# Antibody substitutions against a fungal TUDOR domain protein

The target is the hypervirulence associated protein TUDOR domain-containing protein from Dikarya.

Target sequence: MSSPKYMEGQKVEYHPIGGEHSSRTSTSTGKIIRVITEPDAAGSARVTVNASPHDPRYEIENDNTGKRSAVKEDNIERAIE

Starting antibody Fv, with heavy (HC) and light (LC) chains each numbered sequentially: VH: EVQLVQSGPELKKPGASVKVSCKASGYTFTVYGINWVRQAPGQGLEWMGWIITMSGEPTYADDFKGRFVFSLDTSVSTAYLQISSLKAEDTAVYYCERGPSGKNWGQGTLVTVSS VL: DIQVTQSPSSLSASVGDRVTITCITSTDIGGYLNWYQQKPGKVPKLLISGANFLQPGVPSRFSGSGSGTDFTLTISSLQPEDVATYYCLQWYKLPRTFGQGTKVEIK

Computed backbone of the complex, before any changes:
């Protein structure tokens, strides 16, 4: 069964929404507050994400700003705890 | 298909203990936390707390710090609620619910505390 | 703790009526509010997540609105099968807090 790679409560290093993997863009750290596997609204801006079990989104609260946003799995570099 | 299956109803006397189980299936258990919600007869829903399934770290709402203990057995994808020193006011249906989305609930476990 | 005040506590309306239920929170919770329907003897069912996101399979007569502190669940045309108790839940910060519930009946 394909499943999300990261877990609720996990601290991660990640690239915010809008970053491609095209360069060494700055990363942020945050805590995963929700793993999203169905279409839903996410983040402080209530953006609709078209998540599925095979294409999850991760709602992350940024450690520095406190803002929440949903990112794709590929935007997460690593778990840091 | 995601399922949370809870243990059956319990009839207990004051002062006893009870352990309610919540067995998860259809997903990777450690990805999502488990919430516990109480509903006394004829009353509203009351969030008791939750447990991070990856770490086993519980968080309790203030009214549930003490006699209420959340635990896990990840080898069988099961969360537990234990209530010690049962009181009549603990009579309620206890629900487990997966993660913050609020979509996946167990069927509820009626715990009746009566002399 | 974030207090959630749900109103009314009960209401009675006719089939076809527009019904509104409100939840007001003590602090700004953005859109982190869910609406649940619970029929007697049944588990709560999620209707709307994130204030306004209608769940699959929920009839389109249900809608949610609001952001910040003021939230509304609307049933545009009440049907007999909508007889239930409705709860809101804030999940912005722990502890999560439910509203007291609104019992909806057909008169």
């Amino acid at each position: 069964m394909s499943s999300p790679k990261y877990m609720e409560g996990q601290k991660v290093e990640y690239h915010p929404i809008g970053g491609e993997h095209s360069s060494r863009t700055s990363t942020s750290t945050g805590k995963i507050i929700r793993v999203i596997t169905e279409p839903d609204a996410a983040g402080s801006a209530r953006v609709t994400v078209n998540a599925s079990p095979h294409d999850p989104r991760y709602e992350i609260e940024n450690d520095n700003t406190g803002k929440r946003s949903a990112v794709k799995e590929d935007n997460i570099e690593r778990a840091i705890e | 298909e995601v399922q949370l299956v809870q243990s059956g109803p319990e009839l207990k006397k004051p002062g006893a203990s009870v352990k309610v189980s919540c067995k998860a299936s259809g997903y990777t258990f450690t990805v999502y936390g488990i919430n516990w919600v109480r509903q006394a007869p004829g009353q509203g829903l009351e969030w008791m707390g939750w447990i991070i399934t990856m770490s086993g770290e519980p968080t309790y709402a203030d009214d549930f710090k003490g006699r209420f203990v959340f635990s896990l057995d990840t080898s069988v994808s099961t969360a537990y609620l234990q209530i010690s020193s049962l009181k009549a006011e603990d009579t309620a249906v206890y629900y487990c619910e997966r993660g913050p989305s609020g979509k996946n609930w167990g069927q509820g476990t009626l715990v009746t505390v009566s002399s | 703790d974030i207090q959630v005040t749900q109103s009314p506590s009960s209401l009675s309306a006719s089939v076809g009526d527009r019904v509104t239920i409100t939840c007001i929170t003590s602090t700004d919770i953005g859109g982190y509010l869910n609406w649940y329907q619970q029929k007697p003897g049944k588990v709560p069912k999620l209707l709307i997540s994130g204030a306004n996101f209608l769940q699959p399979g929920v009839p389109s007569r249900f809608s949610g609105s609001g952001s910040g502190t003021d939230f509304t669940l609307t049933i545009s045309s009440l049907q007999p099968e909508d007889v239930a108790t409705y709860y809101c839940l804030q999940w912005y910060k722990l502890p999560r807090t439910f509203g007291q519930g609104t019992k909806v009946e057909i008169k």

All structures and binding effects here come from computation, and none has been measured.

## Round 1: LC Phe53 to Arg

LC Phe53 to Arg, in CDR-L2, is expected to hurt binding. The phenyl ring lies against target Pro39, Asp40 and Ala41. Arginine could in principle pair with that aspartate, but the model finds no reliable bound arrangement, so Phe stays.

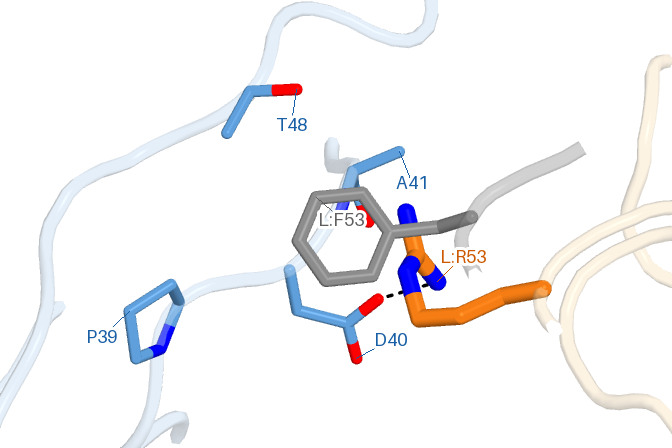
LC Phe53 to Arg, with the old side chain in gray, the new one in orange, and target Pro39, Asp40 and Ala41 in blue. The close-ups each come from a single predicted structure, whose polar contacts are dashed; some don't hold up in repeat predictions, and the text doesn't count them.

## Round 2: HC Val31 to Arg

With HC Val31 to Arg, in CDR-H1, predicted affinity falls sharply. Valine nestles among target Pro4, Met7 and Val35, while its backbone hydrogen bonds to the backbone of target Glu8. The variant cannot be placed reliably, but a long, charged side chain probably fits this nonpolar patch poorly.

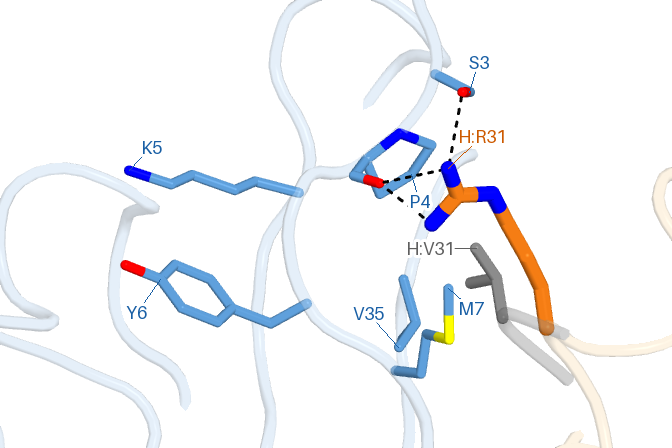
HC Val31 to Arg beside target Pro4, Met7 and Val35.

## Round 3: HC Tyr32 to Arg and LC Ser49 to Asn

Together, HC Tyr32 to Arg in CDR-H1 and LC Ser49 to Asn in the framework are predicted to be very harmful. The tyrosine rests on target Glu8 and Val35 and hydrogen bonds to Thr37, and the serine hydrogen bonds to target Asp40. The new contacts are uncertain, and either substitution could be responsible.

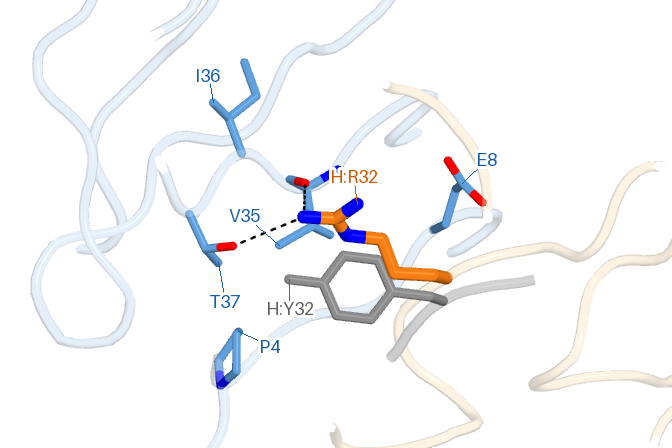
HC Tyr32 to Arg near target Glu8, Val35 and Thr37.

## Round 4: HC Gly26 to Ser and HC Val31 to Leu

Pairing HC Gly26 to Ser with HC Val31 to Leu, both in CDR-H1, leaves the antibody far less likely to bind, by the model. The glycine has no consistent target contact, whereas the valine sits against target Pro4, Met7 and Val35. Leucine may be too bulky there, or the loop may need glycine's flexibility, but no dependable structure emerges to decide.

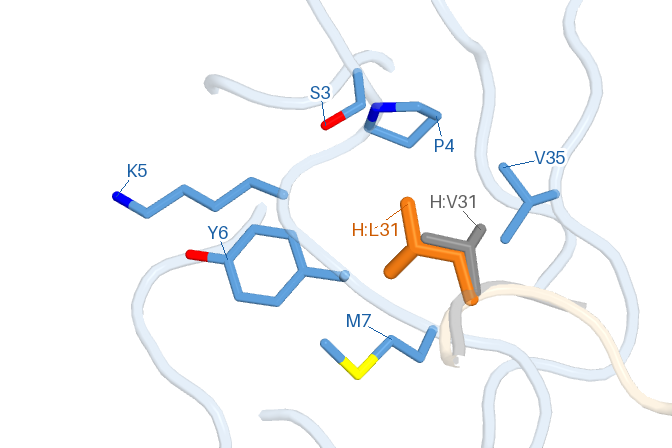
HC Val31 to Leu, overlaid on the earlier design's pose, with target Pro4, Met7 and Val35.

## Round 5: LC Phe53 to Lys

LC Phe53 to Lys is predicted to be harmless, though no improvement. Lysine trades the ring's packing for a salt bridge to target Asp40 and a hydrogen bond to the Pro39 backbone. Elsewhere, HC Ile52 meets target Gly9, but HC Thr28 and Tyr32 lose their hydrogen bonds to target Ser3 and Thr37, and HC Lys103 stops packing against target Glu38.

These gains and losses may cancel. Since lysine is tolerated, positive charge alone cannot explain the arginine result. The starting antibody remains the best design so far.

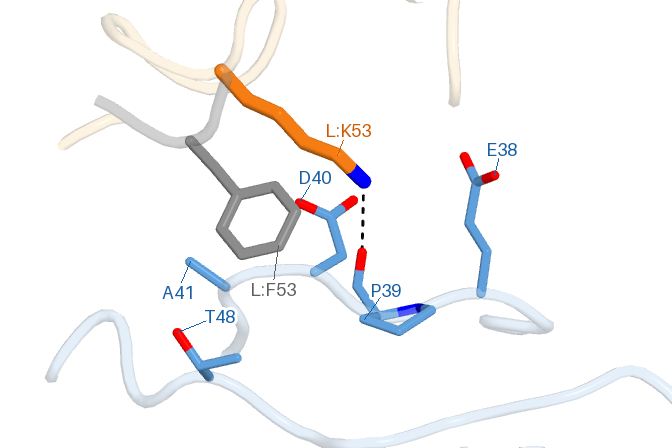
LC Phe53 to Lys beside target Pro39, Asp40 and Ala41.

## Round 6: LC Ser49 to Pro

Predicted affinity drops steeply with LC Ser49 to Pro. Proline lacks the hydroxyl that serine offers target Asp40, and its ring may distort the framework just before CDR-L2. Both explanations are inferences, as the variant's placement is uncertain.

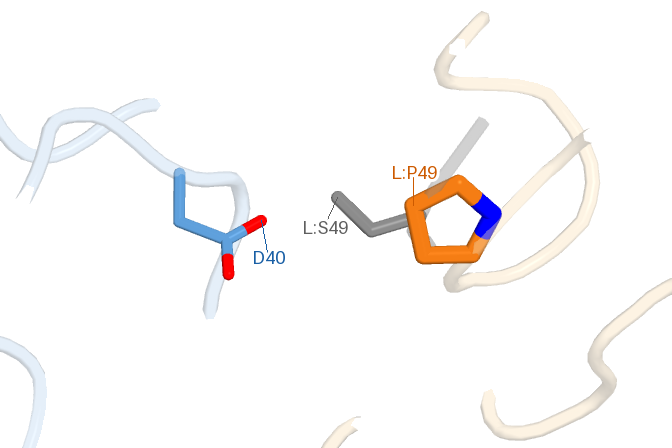
LC Ser49 to Pro with target Asp40.

## Round 7: HC Ser55 to Asn

HC Ser55 to Asn, in CDR-H2, is expected to help. Neither residue holds a steady contact with the target, and HC Pro100 loses its packing against target Glu8, so the contacts do not explain the gain. This variant becomes the best design so far.

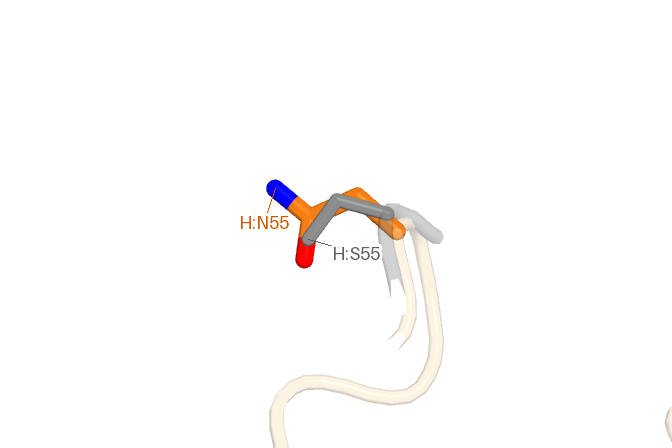
HC Ser55 to Asn, with no target residue close enough to draw.

## Round 8: LC Tyr32 to Arg

Changing LC Tyr32 to Arg, in CDR-L1, is predicted to be strongly harmful. The tyrosine lies against target Gly43, Glu59 and Arg68 and hydrogen bonds to Glu59. The model settles on no clear complex for the variant. Losing the flat ring and bringing a positive charge near target Arg68 could both be costly.

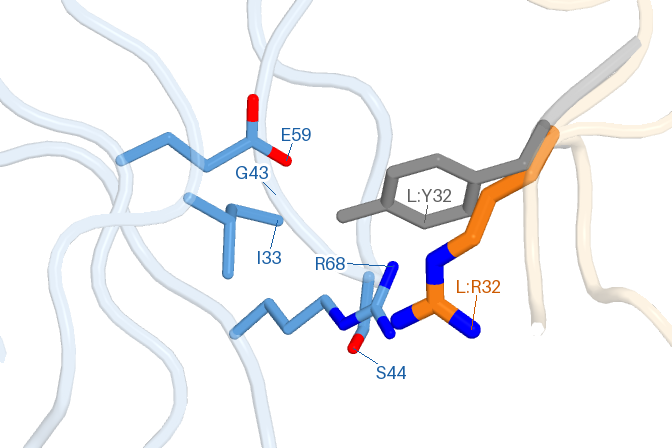
LC Tyr32 to Arg, overlaid on the earlier design's pose, with target Gly43, Glu59 and Arg68.

## Round 9: LC Gly31 to Tyr

LC Gly31 to Tyr, also in CDR-L1, leaves predicted affinity about level. Glycine only grazes target Arg46, while tyrosine reaches across Ala42, Gly43 and Arg46 and hydrogen bonds to the Gly43 backbone. HC Pro100 also regains contact with target Glu8. There seems to be room for a ring, but filling it brings no clear benefit, so Gly stays.

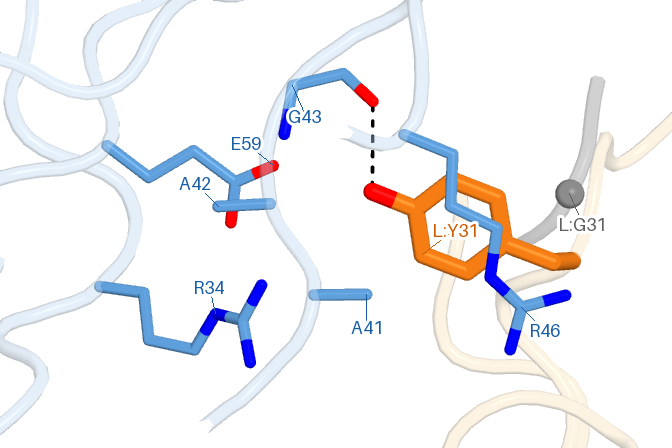
LC Gly31 to Tyr beside target Ala42, Gly43 and Arg46.

## Round 10: LC Phe53 to Tyr and LC Tyr92 to Ile

Combining LC Phe53 to Tyr with LC Tyr92 to Ile is expected to hurt badly. The first adds a hydroxyl to the ring beside target Pro39 and Asp40. The second replaces a CDR-L3 aromatic residue that leans on target Arg68 and hydrogen bonds to it through the antibody backbone. The resulting structure is unreliable, and the two effects cannot be separated.

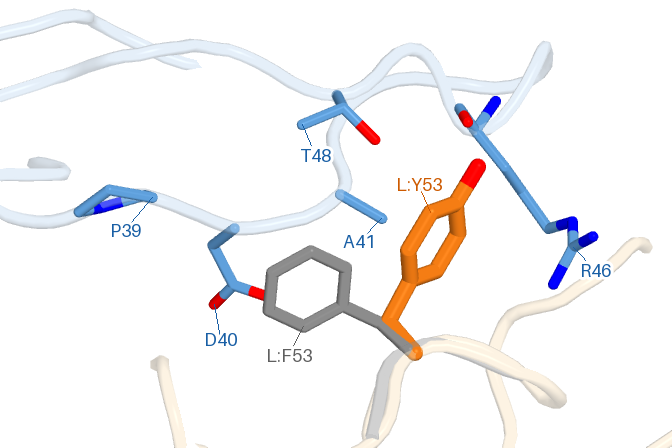
LC Phe53 to Tyr, overlaid on the earlier design's pose, with target Pro39, Asp40 and Ala41.

## Round 11: HC Tyr32 to Phe

With HC Tyr32 to Phe, predicted affinity rises substantially. The ring keeps its place against target Glu8 and Val35 but gives up the hydrogen bond to Thr37, and nearby HC Thr30 now touches target Met7. A hydroxyl must shed water to enter an interface, and this one's hydrogen bond may not repay that cost. HC Phe32 joins Asn55 in the best design so far.

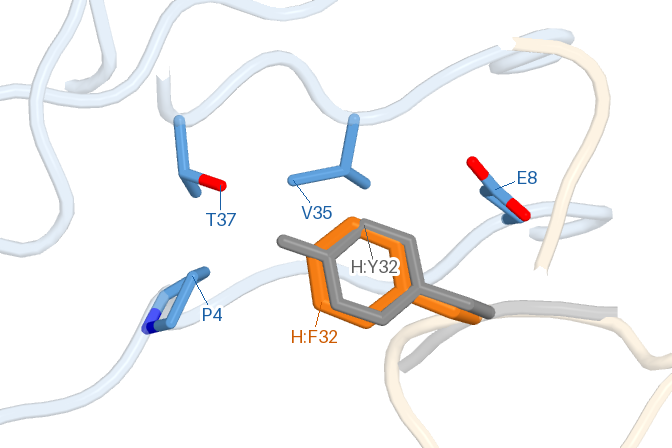
HC Tyr32 to Phe near target Glu8, Val35 and Thr37.

## Round 12: HC Phe32 to Leu

HC Phe32 to Leu makes the design much less likely to bind, by the model. Leucine still touches target Glu8 and Val35, so the list of partners does not explain the drop. A flat aromatic ring may fit this surface, or support the loop, better than a branched side chain. Phe is kept.

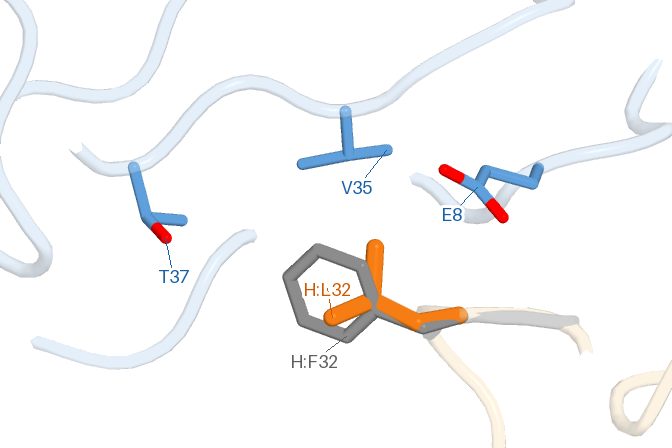
HC Phe32 to Leu with target Glu8, Val35 and Thr37.

## Round 13: HC Pro100 to Trp

HC Pro100 to Trp, in CDR-H3, is expected to make little difference. Tryptophan preserves proline's contact with target Arg34 and adds a hydrogen bond to the backbone of target Ile33. Losing proline's rigidity may offset that bond, and the substitution is not carried forward.

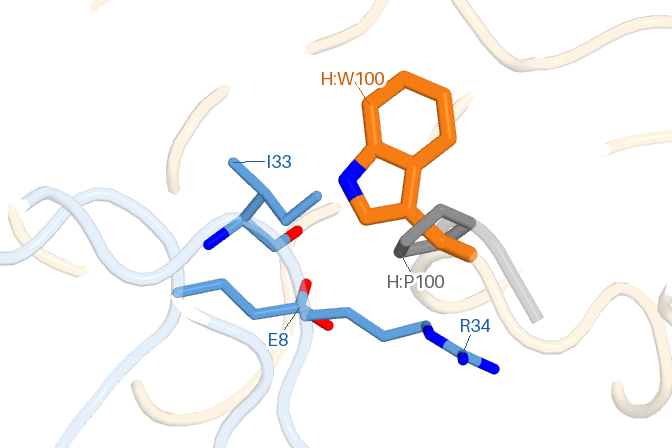
HC Pro100 to Trp beside target Glu8, Ile33 and Arg34.

## Round 14: HC Val31 to Asp and LC Gly31 to Pro

When HC Val31 to Asp accompanies LC Gly31 to Pro, predicted affinity falls a long way. Aspartate would put a negative charge where valine meets target Pro4 and Val35, close to Glu8. Proline would constrain CDR-L1 where glycine brushes target Arg46. Either could be the cause, and the model offers no trustworthy complex to inspect.

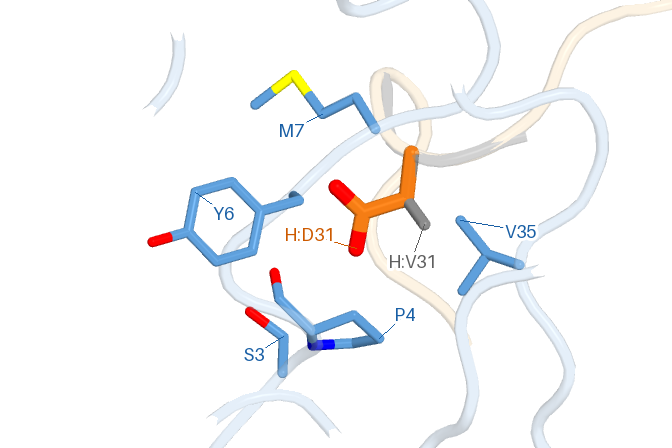
HC Val31 to Asp, overlaid on the earlier design's pose, with target Pro4, Met7 and Val35.

## Round 15: HC Met54 to Phe and LC Gly50 to Ala

HC Met54 to Phe in CDR-H2 and LC Gly50 to Ala in CDR-L2 are jointly predicted to be helpful. Phenylalanine retains methionine's contacts with target Met7 and Gln10 and also covers Gly9, whose lack of a side chain may let the ring approach closely. Alanine keeps glycine's light touch on target Arg46 and just reaches Ala41. Both are kept, though neither can be credited alone.

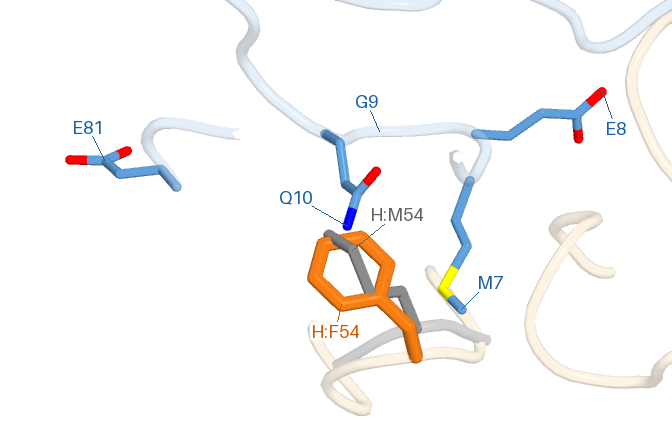
HC Met54 to Phe beside target Met7, Gly9 and Gln10.

## The final design

The best design overall carries HC Tyr32 to Phe, HC Met54 to Phe, HC Ser55 to Asn and LC Gly50 to Ala. By the model, it is far more likely to bind than the starting antibody, and its interface is predicted with confidence.

Final sequence: VH: EVQLVQSGPELKKPGASVKVSCKASGYTFTVFGINWVRQAPGQGLEWMGWIITFNGEPTYADDFKGRFVFSLDTSVSTAYLQISSLKAEDTAVYYCERGPSGKNWGQGTLVTVSS VL: DIQVTQSPSSLSASVGDRVTITCITSTDIGGYLNWYQQKPGKVPKLLISAANFLQPGVPSRFSGSGSGTDFTLTISSLQPEDVATYYCLQWYKLPRTFGQGTKVEIK

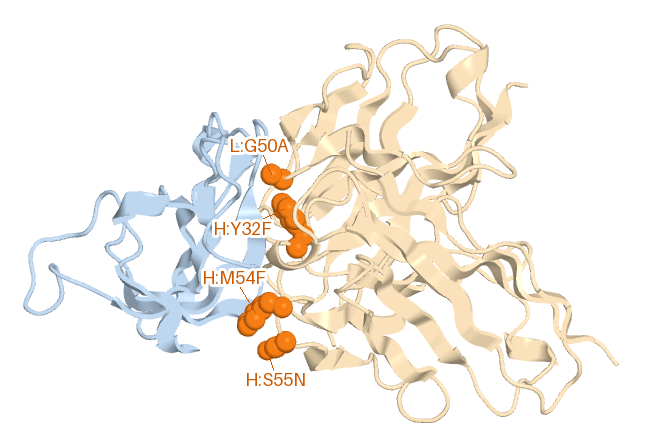
The final complex, with the target in pale blue, the antibody in pale orange and the side chains that differ from the start as orange spheres.

## What this target wants from a binder

The predictions favor well-fitted nonpolar side chains around target Pro4, Met7 and Val35. At HC position 32, Phe clearly outperforms both Tyr and Leu. At HC position 31, every variant lacking the compact Val fares much worse, although only Arg is tested alone. HC Phe54 over target Gly9 is favored in company with LC Ala50, and HC Asn55 is expected to help without a steady contact.

On the light chain, the predictions favor keeping aromatic Tyr32 against target Glu59 and Arg68, and small, polar Ser49 beside target Asp40. LC position 53 accepts Phe or Lys more readily than Arg. LC Trp91 and Tyr92 rest on target Arg34 and Arg68, and HC Lys103 pairs with target Glu38, but their individual importance is untested.

The modelled results argue against arginine at HC 31 or LC 32 and proline at LC 49. They also caution against chasing contacts for their own sake: larger rings at LC 31 and HC 100 add hydrogen bonds without raising predicted affinity, while the largest predicted gain comes with the loss of a hydrogen bond.